Shaping a nanobody against a CARD domain-containing protein from Percomorphaceae

An arginine on one of the target's helices offered a binder two kinds of contact: a positively charged tip and a long hydrocarbon stem. It lay within a largely helical site on a CARD domain-containing protein from Percomorphaceae, the sequence of which may represent only one domain. All structures and outcomes here were computed rather than measured, with each effect resting on how a structure prediction model rated the interface.

The target sequence was: MSIFLCSFIRLQFIGRVSEPVLNKLLDKLLEKHIINDQEMESVRSQQSKADKAQEVIDTVRRKGSIASSLLIATLCEEDPCLFTELNLR

The starting binder, a nanobody of 118 residues, was: EVQLVESGGGLVQPGGSLRLSCTASGMTGAILSMGWYRQAPGNQRELAATIDFLGMPDYADSVKGRFTISRDKNTVYLQMNSLKPEDTAVYYCHLEETAKGYRSNNYWGQGTQVTVSS

Here is the predicted structure of the unmutated complex.
Amino acid sequence: MSIFLCSFIRLQFIGRVSEPVLNKLLDKLLEKHIINDQEMESVRSQQSKADKAQEVIDTVRRKGSIASSLLIATLCEEDPCLFTELNLR
Amino acid sequence: EVQLVESGGGLVQPGGSLRLSCTASGMTGAILSMGWYRQAPGNQRELAATIDFLGMPDYADSVKGRFTISRDKNTVYLQMNSLKPEDTAVYYCHLEETAKGYRSNNYWGQGTQVTVSS
Repeated sequence: MSIFLCSFIRLQFIGRVSEPVLNKLLDKLLEKHIINDQEMESVRSQQSKADKAQEVIDTVRRKGSIASSLLIATLCEEDPCLFTELNLR
Repeated sequence: EVQLVESGGGLVQPGGSLRLSCTASGMTGAILSMGWYRQAPGNQRELAATIDFLGMPDYADSVKGRFTISRDKNTVYLQMNSLKPEDTAVYYCHLEETAKGYRSNNYWGQGTQVTVSS
């Protein structure tokens, strides 16, 4: 209901990010101790790529600036085209 | 150097409207969030509204339904409707940008006065 009030950028990330990039994000978030194993498993248990992407982006928002900065840097590295199209620069 | 240029403050009657804007320049990283904090005399600075890099807004409970935040690239806007005397404060533009090592830098504007008075 309320997600049509969400930003264009969040919706574009959810719809366009690839599962390989999501997996790299998750690995980096775990490596930097921003998420724990339980949070990692919560994402991996989702049925669709869109649900995984939604949980990843929403978790990053909740975890704060370090997590958000890591997501932006990872997109720049792994999917520069999406990074540019989302205007994250 | 990062610069924040604020505009839109002033004096208005209760029930009136104002639109604040803040343009950021000189960033070397990505914008993580932009928004407005406010400080009334004798009070601590408090969140009024922010919008993050995903375009997701966050509002203080006291302004929900009356204030609307939006961003177009480097400029953030705060539409303030149904203004009340308790909205009287100095409104400070805030910017958070990415920095190396997954860190961030925070910057504040000089503030713009909003006065709601009969």

Numbering ran sequentially along each chain, not by an antibody scheme. The binder used all three complementarity-determining loops (CDRs). In CDR1, Ala30 and Leu32 lay against target Ile72, Arg89 and Ser68. In CDR2, Asp52 formed a salt bridge with that helical arginine, Arg61, while Phe53, Leu54 and Met56 packed nearby. In CDR3, Glu96 hydrogen-bonded to target Ser65, Thr98 rested on Ser69, and Tyr102 covered Lys32, Ser69, Leu70 and Ala73. Each variant carried one substitution in the binder and was compared with the incumbent, the best design up to that point.

Ala30Ser, in CDR1, strengthened the modelled interaction. Alanine had packed against target Ile72 and Arg89. Serine gave up Arg89 but kept Ile72 and formed a hydrogen bond to the backbone of Leu88, near the target's C terminus. A small hydroxyl-bearing side chain probably suited this meeting of a greasy residue and exposed backbone. The variant became the incumbent.

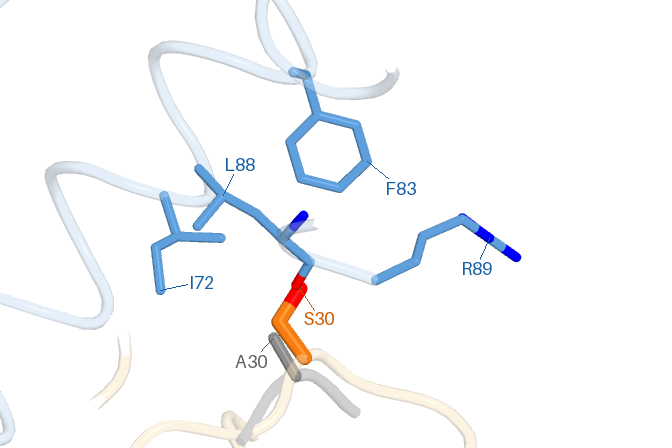
Ala30Ser near target Ile72, Leu88 and Arg89, with the old side chain in gray, the new one in orange and target residues in blue. Only one of the repeated predictions is pictured each time, with dashes for its possible hydrogen bonds; the description keeps to bonds found in a majority of the models.

Ser30Met ranked worse. Methionine retained target Ile72 and reached Phe83, and binder Met56 picked up a contact with Arg10, but the hydrogen bond to Leu88 disappeared. The extra nonpolar contact apparently did not repay that loss.

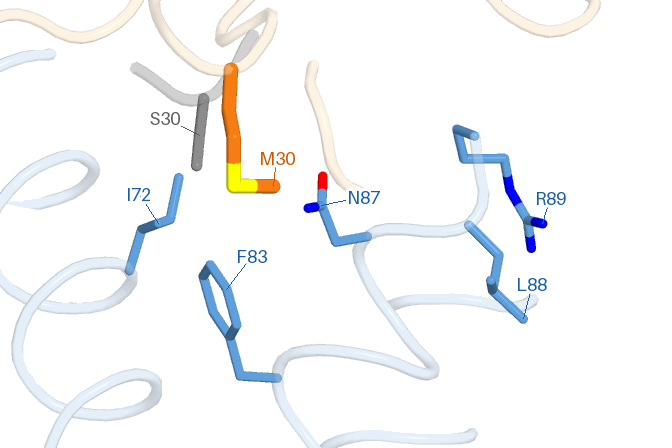
Ser30Met beside target Ile72, Phe83 and Leu88.

Leu54Ser, in CDR2, had a strongly negative predicted effect. Leucine had nestled among target Arg10, Ile57 and Arg61, with its backbone hydrogen-bonded to Ser7. The serine variant could not be placed reliably on the target, suggesting that the interface depended on nonpolar bulk between the isoleucine and the arginine stems.

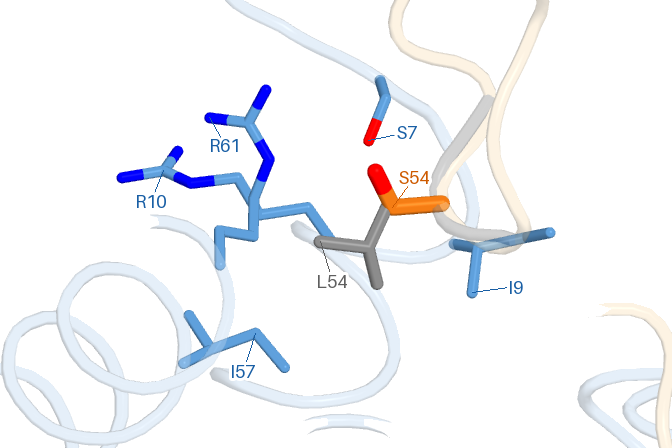
Leu54Ser laid onto the incumbent's pose, among target Ser7, Arg10, Ile57 and Arg61.

With Phe53Asn next door, the modelled interaction became much weaker. The phenylalanine ring had covered target Ser68, Ile72 and Leu88, whereas the variant had no convincing docked position. A short polar amide was presumably a poor match for that mostly hydrophobic surface.

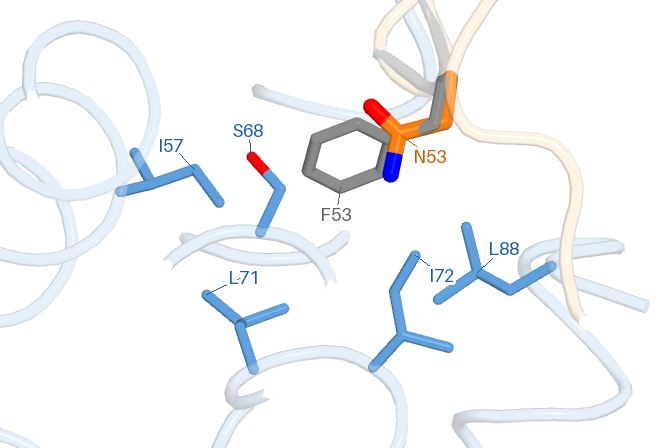
Phe53Asn superimposed on the incumbent's pose, near target Ser68, Ile72 and Leu88.

The predicted effect of Met56Phe, also in CDR2, was positive. In the incumbent, methionine touched target Ser7 and Arg61; phenylalanine instead packed against both Arg10 and Arg61. Aromatic rings can lie favorably against arginine side chains, which may explain the gain. Elsewhere, binder Tyr102 acquired a hydrogen bond to target Lys28, and Asp52 lost its salt bridge with Arg61. This variant, carrying Ser30 and Phe56, became the incumbent.

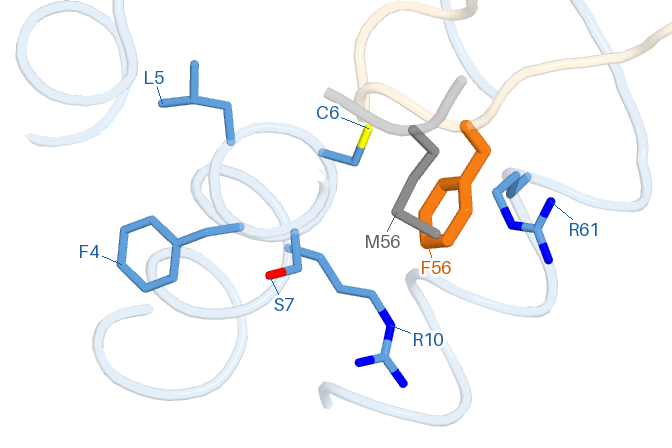
Met56Phe with target Ser7, Arg10 and Arg61.

Asp52Glu weakened the modelled interaction. Aspartate now only grazed target Arg61, and glutamate, despite its longer reach and equal charge, did no more. The contacts did not explain the decline.

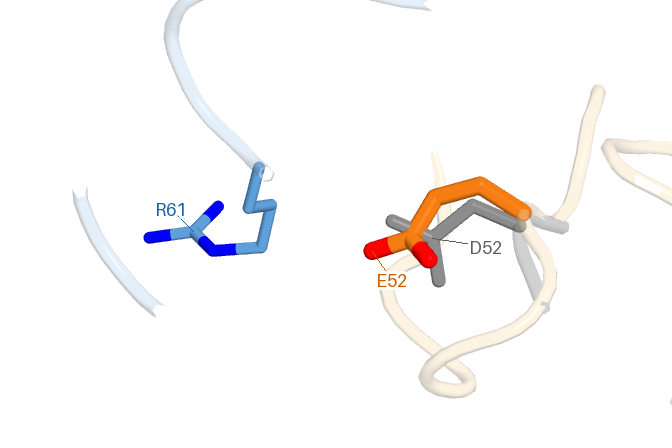
Asp52Glu beside target Arg61.

In CDR3, Tyr102Gln ranked worse. Tyrosine had hydrogen-bonded to target Lys28 while packing against Lys32, Leu70 and Ala73. Glutamine kept only Leu70. Although its amide could form hydrogen bonds, it seemed to lack the breadth and reach to span this patch.

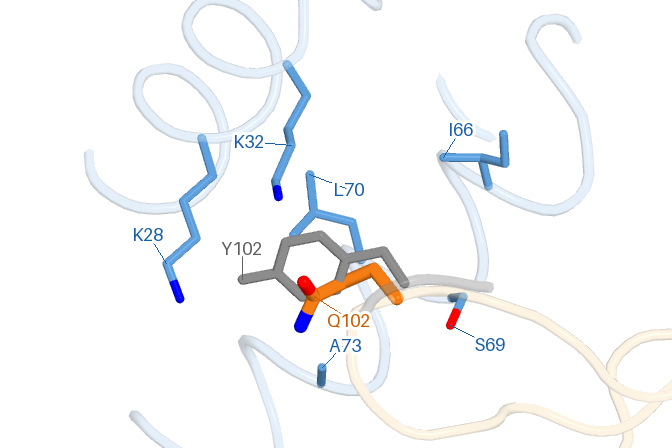
Tyr102Gln facing target Lys28, Lys32, Leu70 and Ala73.

Leu32Ser, in CDR1, ranked far worse. Leucine had packed only against target Ser68, yet without it no dependable binding pose emerged. That contact alone hardly explained so large an effect; the leucine may also have supported the binder's neighboring loops.

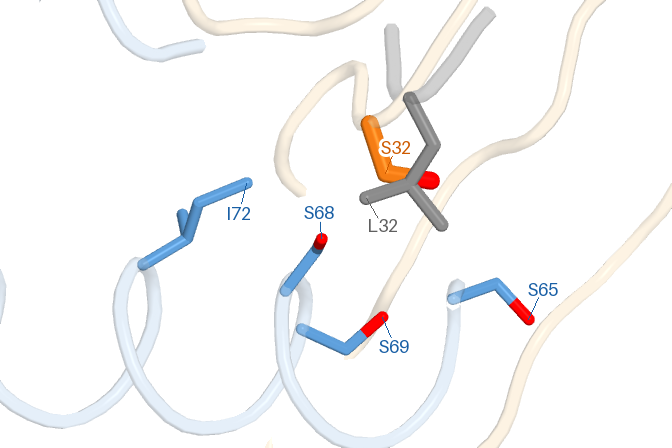
Leu32Ser with target Ser65, Ser68, Ser69 and Ile72.

For Asp52Asn, the predicted effect was strongly negative. Both side chains made only marginal contact with target Arg61, so the contacts again offered no explanation. Asparagine resembles aspartate in size but is neutral, and its larger penalty compared with glutamate suggested that a negative charge near the arginine mattered even without a salt bridge.

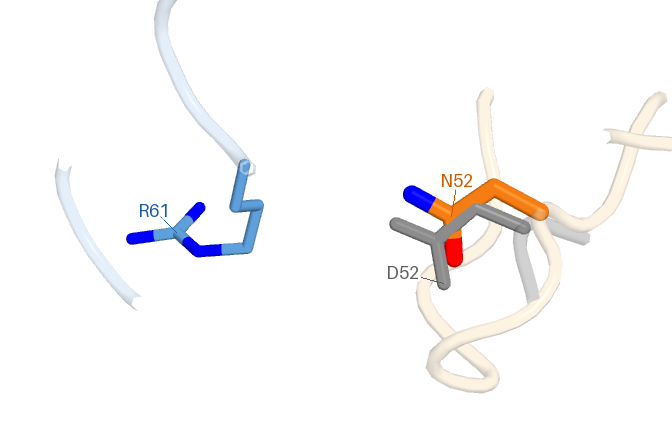
Asp52Asn next to target Arg61.

Tyr102Phe made the modelled interaction weaker. The ring still packed against target Lys32, Leu70 and Ala73, and added Ser69, but without the hydroxyl there was no hydrogen bond to Lys28. Since the packing survived, the comparison pointed to a contribution from the hydroxyl itself.

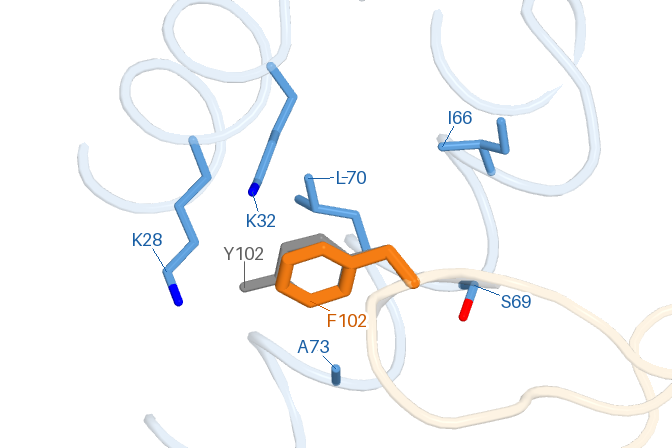
Tyr102Phe among target Lys28, Lys32, Ser69, Leu70 and Ala73.

Ser30Gly had a negative predicted effect. Serine's packing on target Ile72 and hydrogen bond to Leu88 dwindled to faint contacts. The surrounding loop found alternatives: the backbones of binder Gly29 and Ile31 bonded to target Arg89 and the Leu88 backbone, respectively, and binder Leu32 reached Ile72. However, binder Glu96 lost its hydrogen bond to Ser65. The new contacts apparently fell short of replacing the old arrangement.

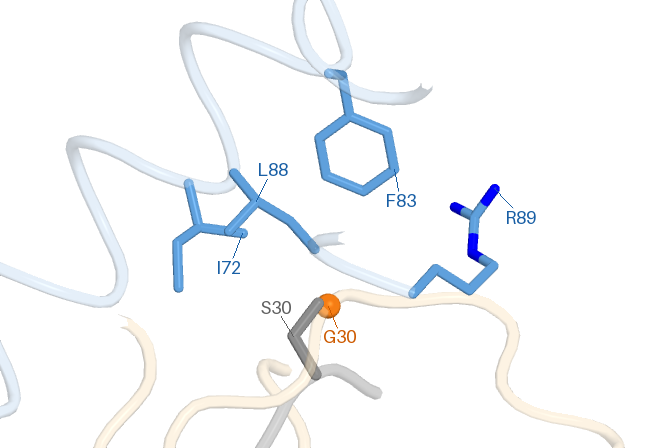
Ser30Gly near target Ile72, Leu88 and Arg89.

Leu54His greatly weakened the modelled interaction. In this incumbent, leucine sat among target Ile9, Arg10, Ile57 and Arg61, and the histidine variant yielded no trustworthy pose. Together with the serine result, this suggested that bulk alone was insufficient and that the recess favored an aliphatic side chain over a polar one.

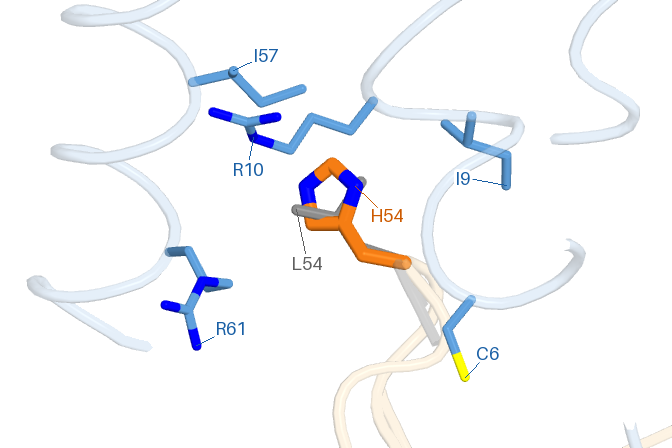
Leu54His overlaid on the incumbent's pose, with target Ile9, Arg10, Ile57 and Arg61.

Ser30Asn ranked worse than the incumbent. Asparagine packed against target Ile72, Leu88 and Arg89 but did not reproduce serine's hydrogen bond to the Leu88 backbone. Binder Asp52 regained its salt bridge with Arg61, and Phe56 added contacts with target Leu5 and Ser7, yet these did not compensate. The geometry of the polar group at position 30 seemed to matter.

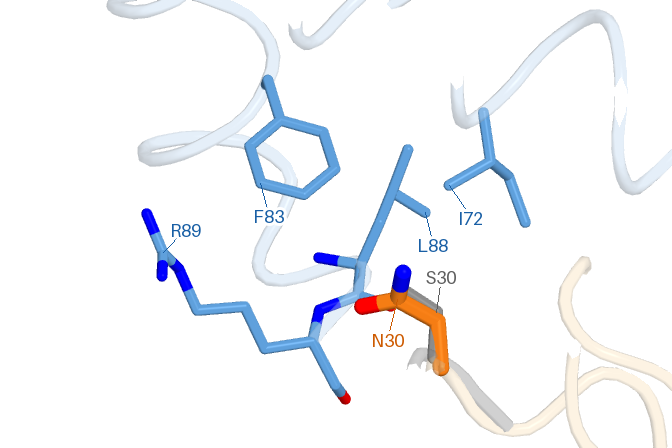
Ser30Asn alongside target Ile72, Leu88 and Arg89.

The modelled interaction grew weaker with Phe56Glu. An acid might seem a natural partner for target Arg10 and Arg61, but where phenylalanine had packed against both, glutamate touched only Arg61 and formed no salt bridge. Binder Phe53 also lost target Leu88, and Tyr102 lost its bond to Lys28. From this position, the arginines appeared to serve better as a packing surface than as charge partners.

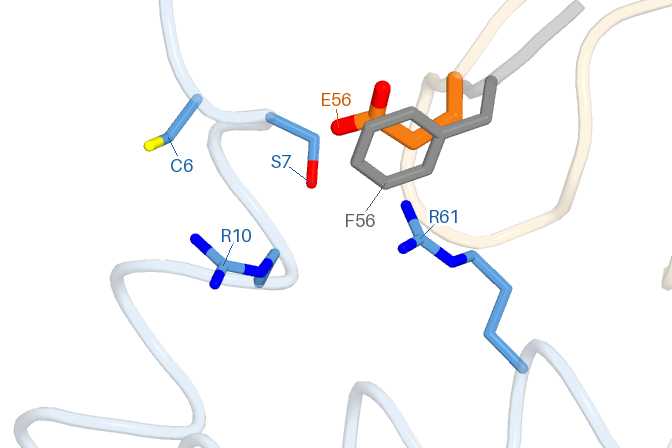
Phe56Glu near target Arg10 and Arg61.

Ala99Gly, in CDR3, had a negative predicted effect. Alanine had merely brushed target Ser69, and glycine made no consistent contact. Two hydrogen bonds further along the loop vanished, from binder Tyr102 to target Lys28 and from the backbone of binder Arg103 to Ser69. Glycine's flexibility may have loosened the conformation that positioned them.

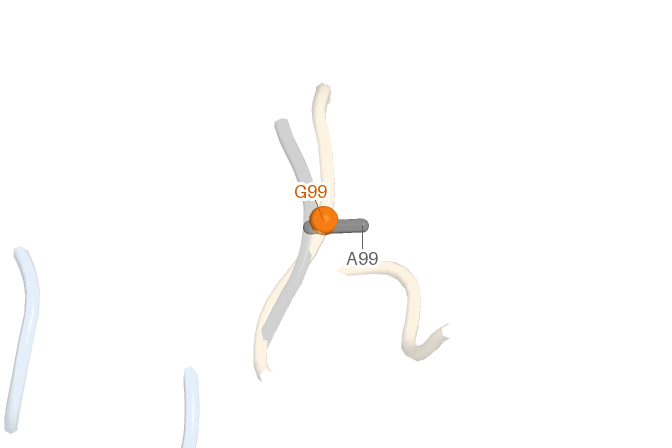
Ala99Gly, with no target residue close enough to be drawn.

Tyr102Asn ranked worse. Like glutamine, asparagine retained only target Leu70, giving up the hydrogen bond to Lys28 and the packing against Lys32 and Ala73. Neither amide, nor the bare phenyl ring, had matched tyrosine, suggesting that the patch rewarded a ring and a polar tip together.

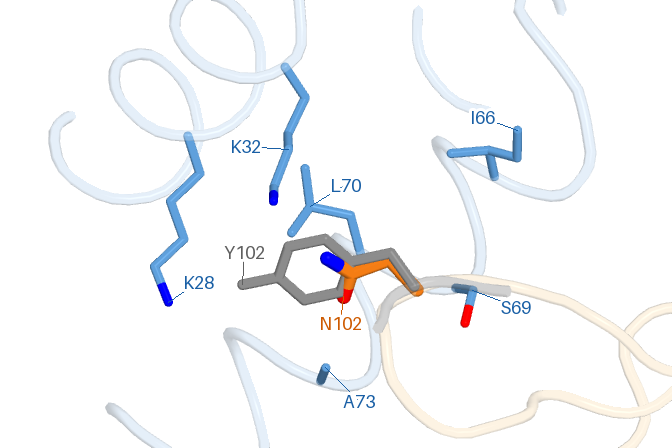
Tyr102Asn opposite target Lys28, Lys32, Leu70 and Ala73.

Ser30Phe weakened the modelled interaction. The ring packed against target Ile72 and Asn87, and the hydrogen bond to Leu88 was lost. Binder Phe53 left Ile72 and Leu88 for Ile9, while binder Leu32 and Asp52 gained contacts with Ser65 and Arg61, respectively. The bulky newcomer may have crowded Phe53 off its usual surface.

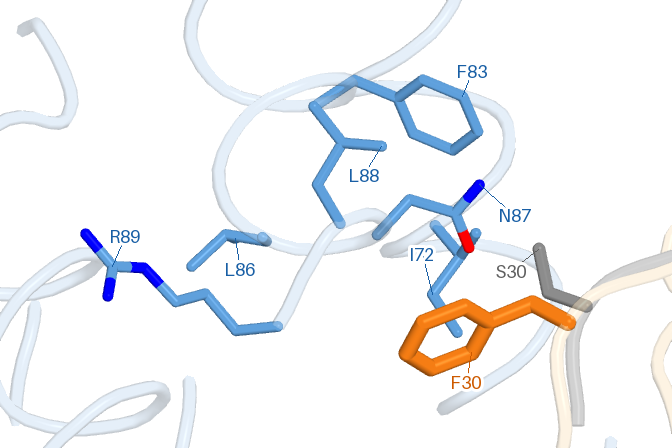
Ser30Phe with target Ile72, Asn87 and Leu88.

Phe53His ranked far worse. Phenylalanine's packing against target Ser68, Ile72 and Leu88 gave way to a complex with no reliable arrangement. Histidine preserved a flat aromatic ring, though a smaller and more polar one, so this result and that for asparagine both pointed to a need for hydrophobic surface.

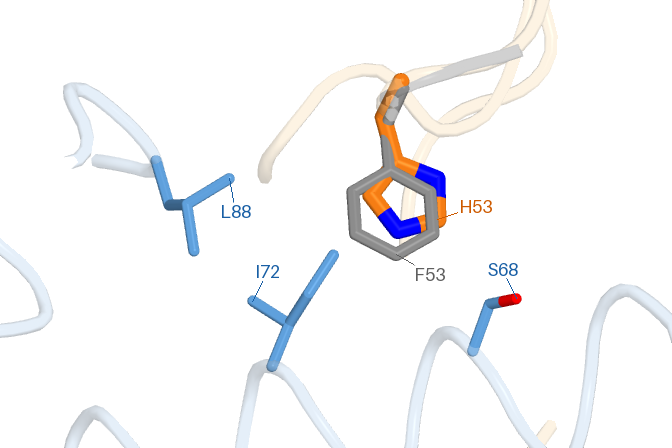
Phe53His placed on the incumbent's pose, beside target Ser68, Ile72 and Leu88.

With Thr98Leu, in CDR3, the predicted effect was strongly negative. Leucine kept threonine's contact with target Ser69 and added Ile72, while binder Phe53 reached Leu71 and Phe56 reached Leu5. The backbone hydrogen bond to Ser69 passed from binder Arg103 to Tyr102. These changes did not readily explain so large a decline, although the bigger side chain may have shifted the loop's seating on the helix.

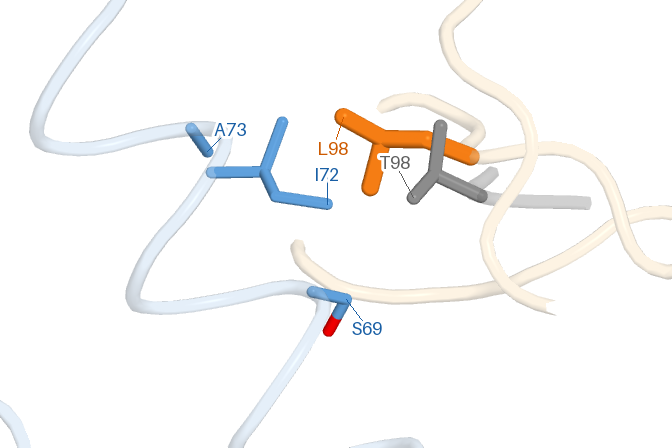
Thr98Leu against target Ser69, Ile72 and Ala73.

The best design overall combined Ala30Ser and Met56Phe. It ranked far better than the starting nanobody, and its interface was predicted with moderate confidence.

Its sequence was: EVQLVESGGGLVQPGGSLRLSCTASGMTGSILSMGWYRQAPGNQRELAATIDFLGFPDYADSVKGRFTISRDKNTVYLQMNSLKPEDTAVYYCHLEETAKGYRSNNYWGQGTQVTVSS

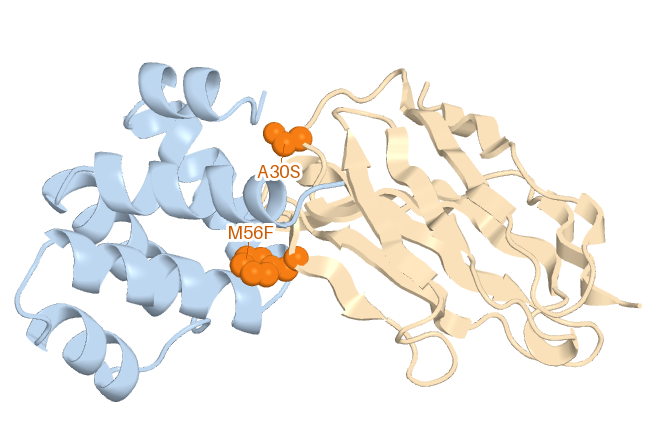
The whole final complex, with the target in pale blue, the binder in pale orange and the side chains that differ from the start as orange spheres.

Against this target, the predictions favored a hydrophobic core of binder Leu54 among target Ile9, Arg10, Ile57 and Arg61, Phe53 over Ser68, Ile72 and Leu88, and Leu32 against Ser68. Every polar replacement tried at these positions was heavily penalized. Target Arg10 and Arg61 were best served by an aromatic ring at binder position 56, with the short, negatively charged Asp52 nearby.

Around that core, the predictions favored precisely placed hydroxyls: binder Ser30 for the target's Leu88 backbone, and Tyr102 for Lys28, with its ring across Lys32, Leu70 and Ala73. Binder Thr98 and Ala99 were preferred beside target Ser69, while the hydrogen bonds from binder Glu96 to Ser65 and from the Arg103 backbone to Ser69 were present but not directly tested. The changes to avoid, by these predictions, were a polar core, larger side chains at binder positions 30 and 98, glycine at 30 or 99, an acid at 56, a longer or neutral residue at 52, and loss of either the ring or the hydroxyl at 102.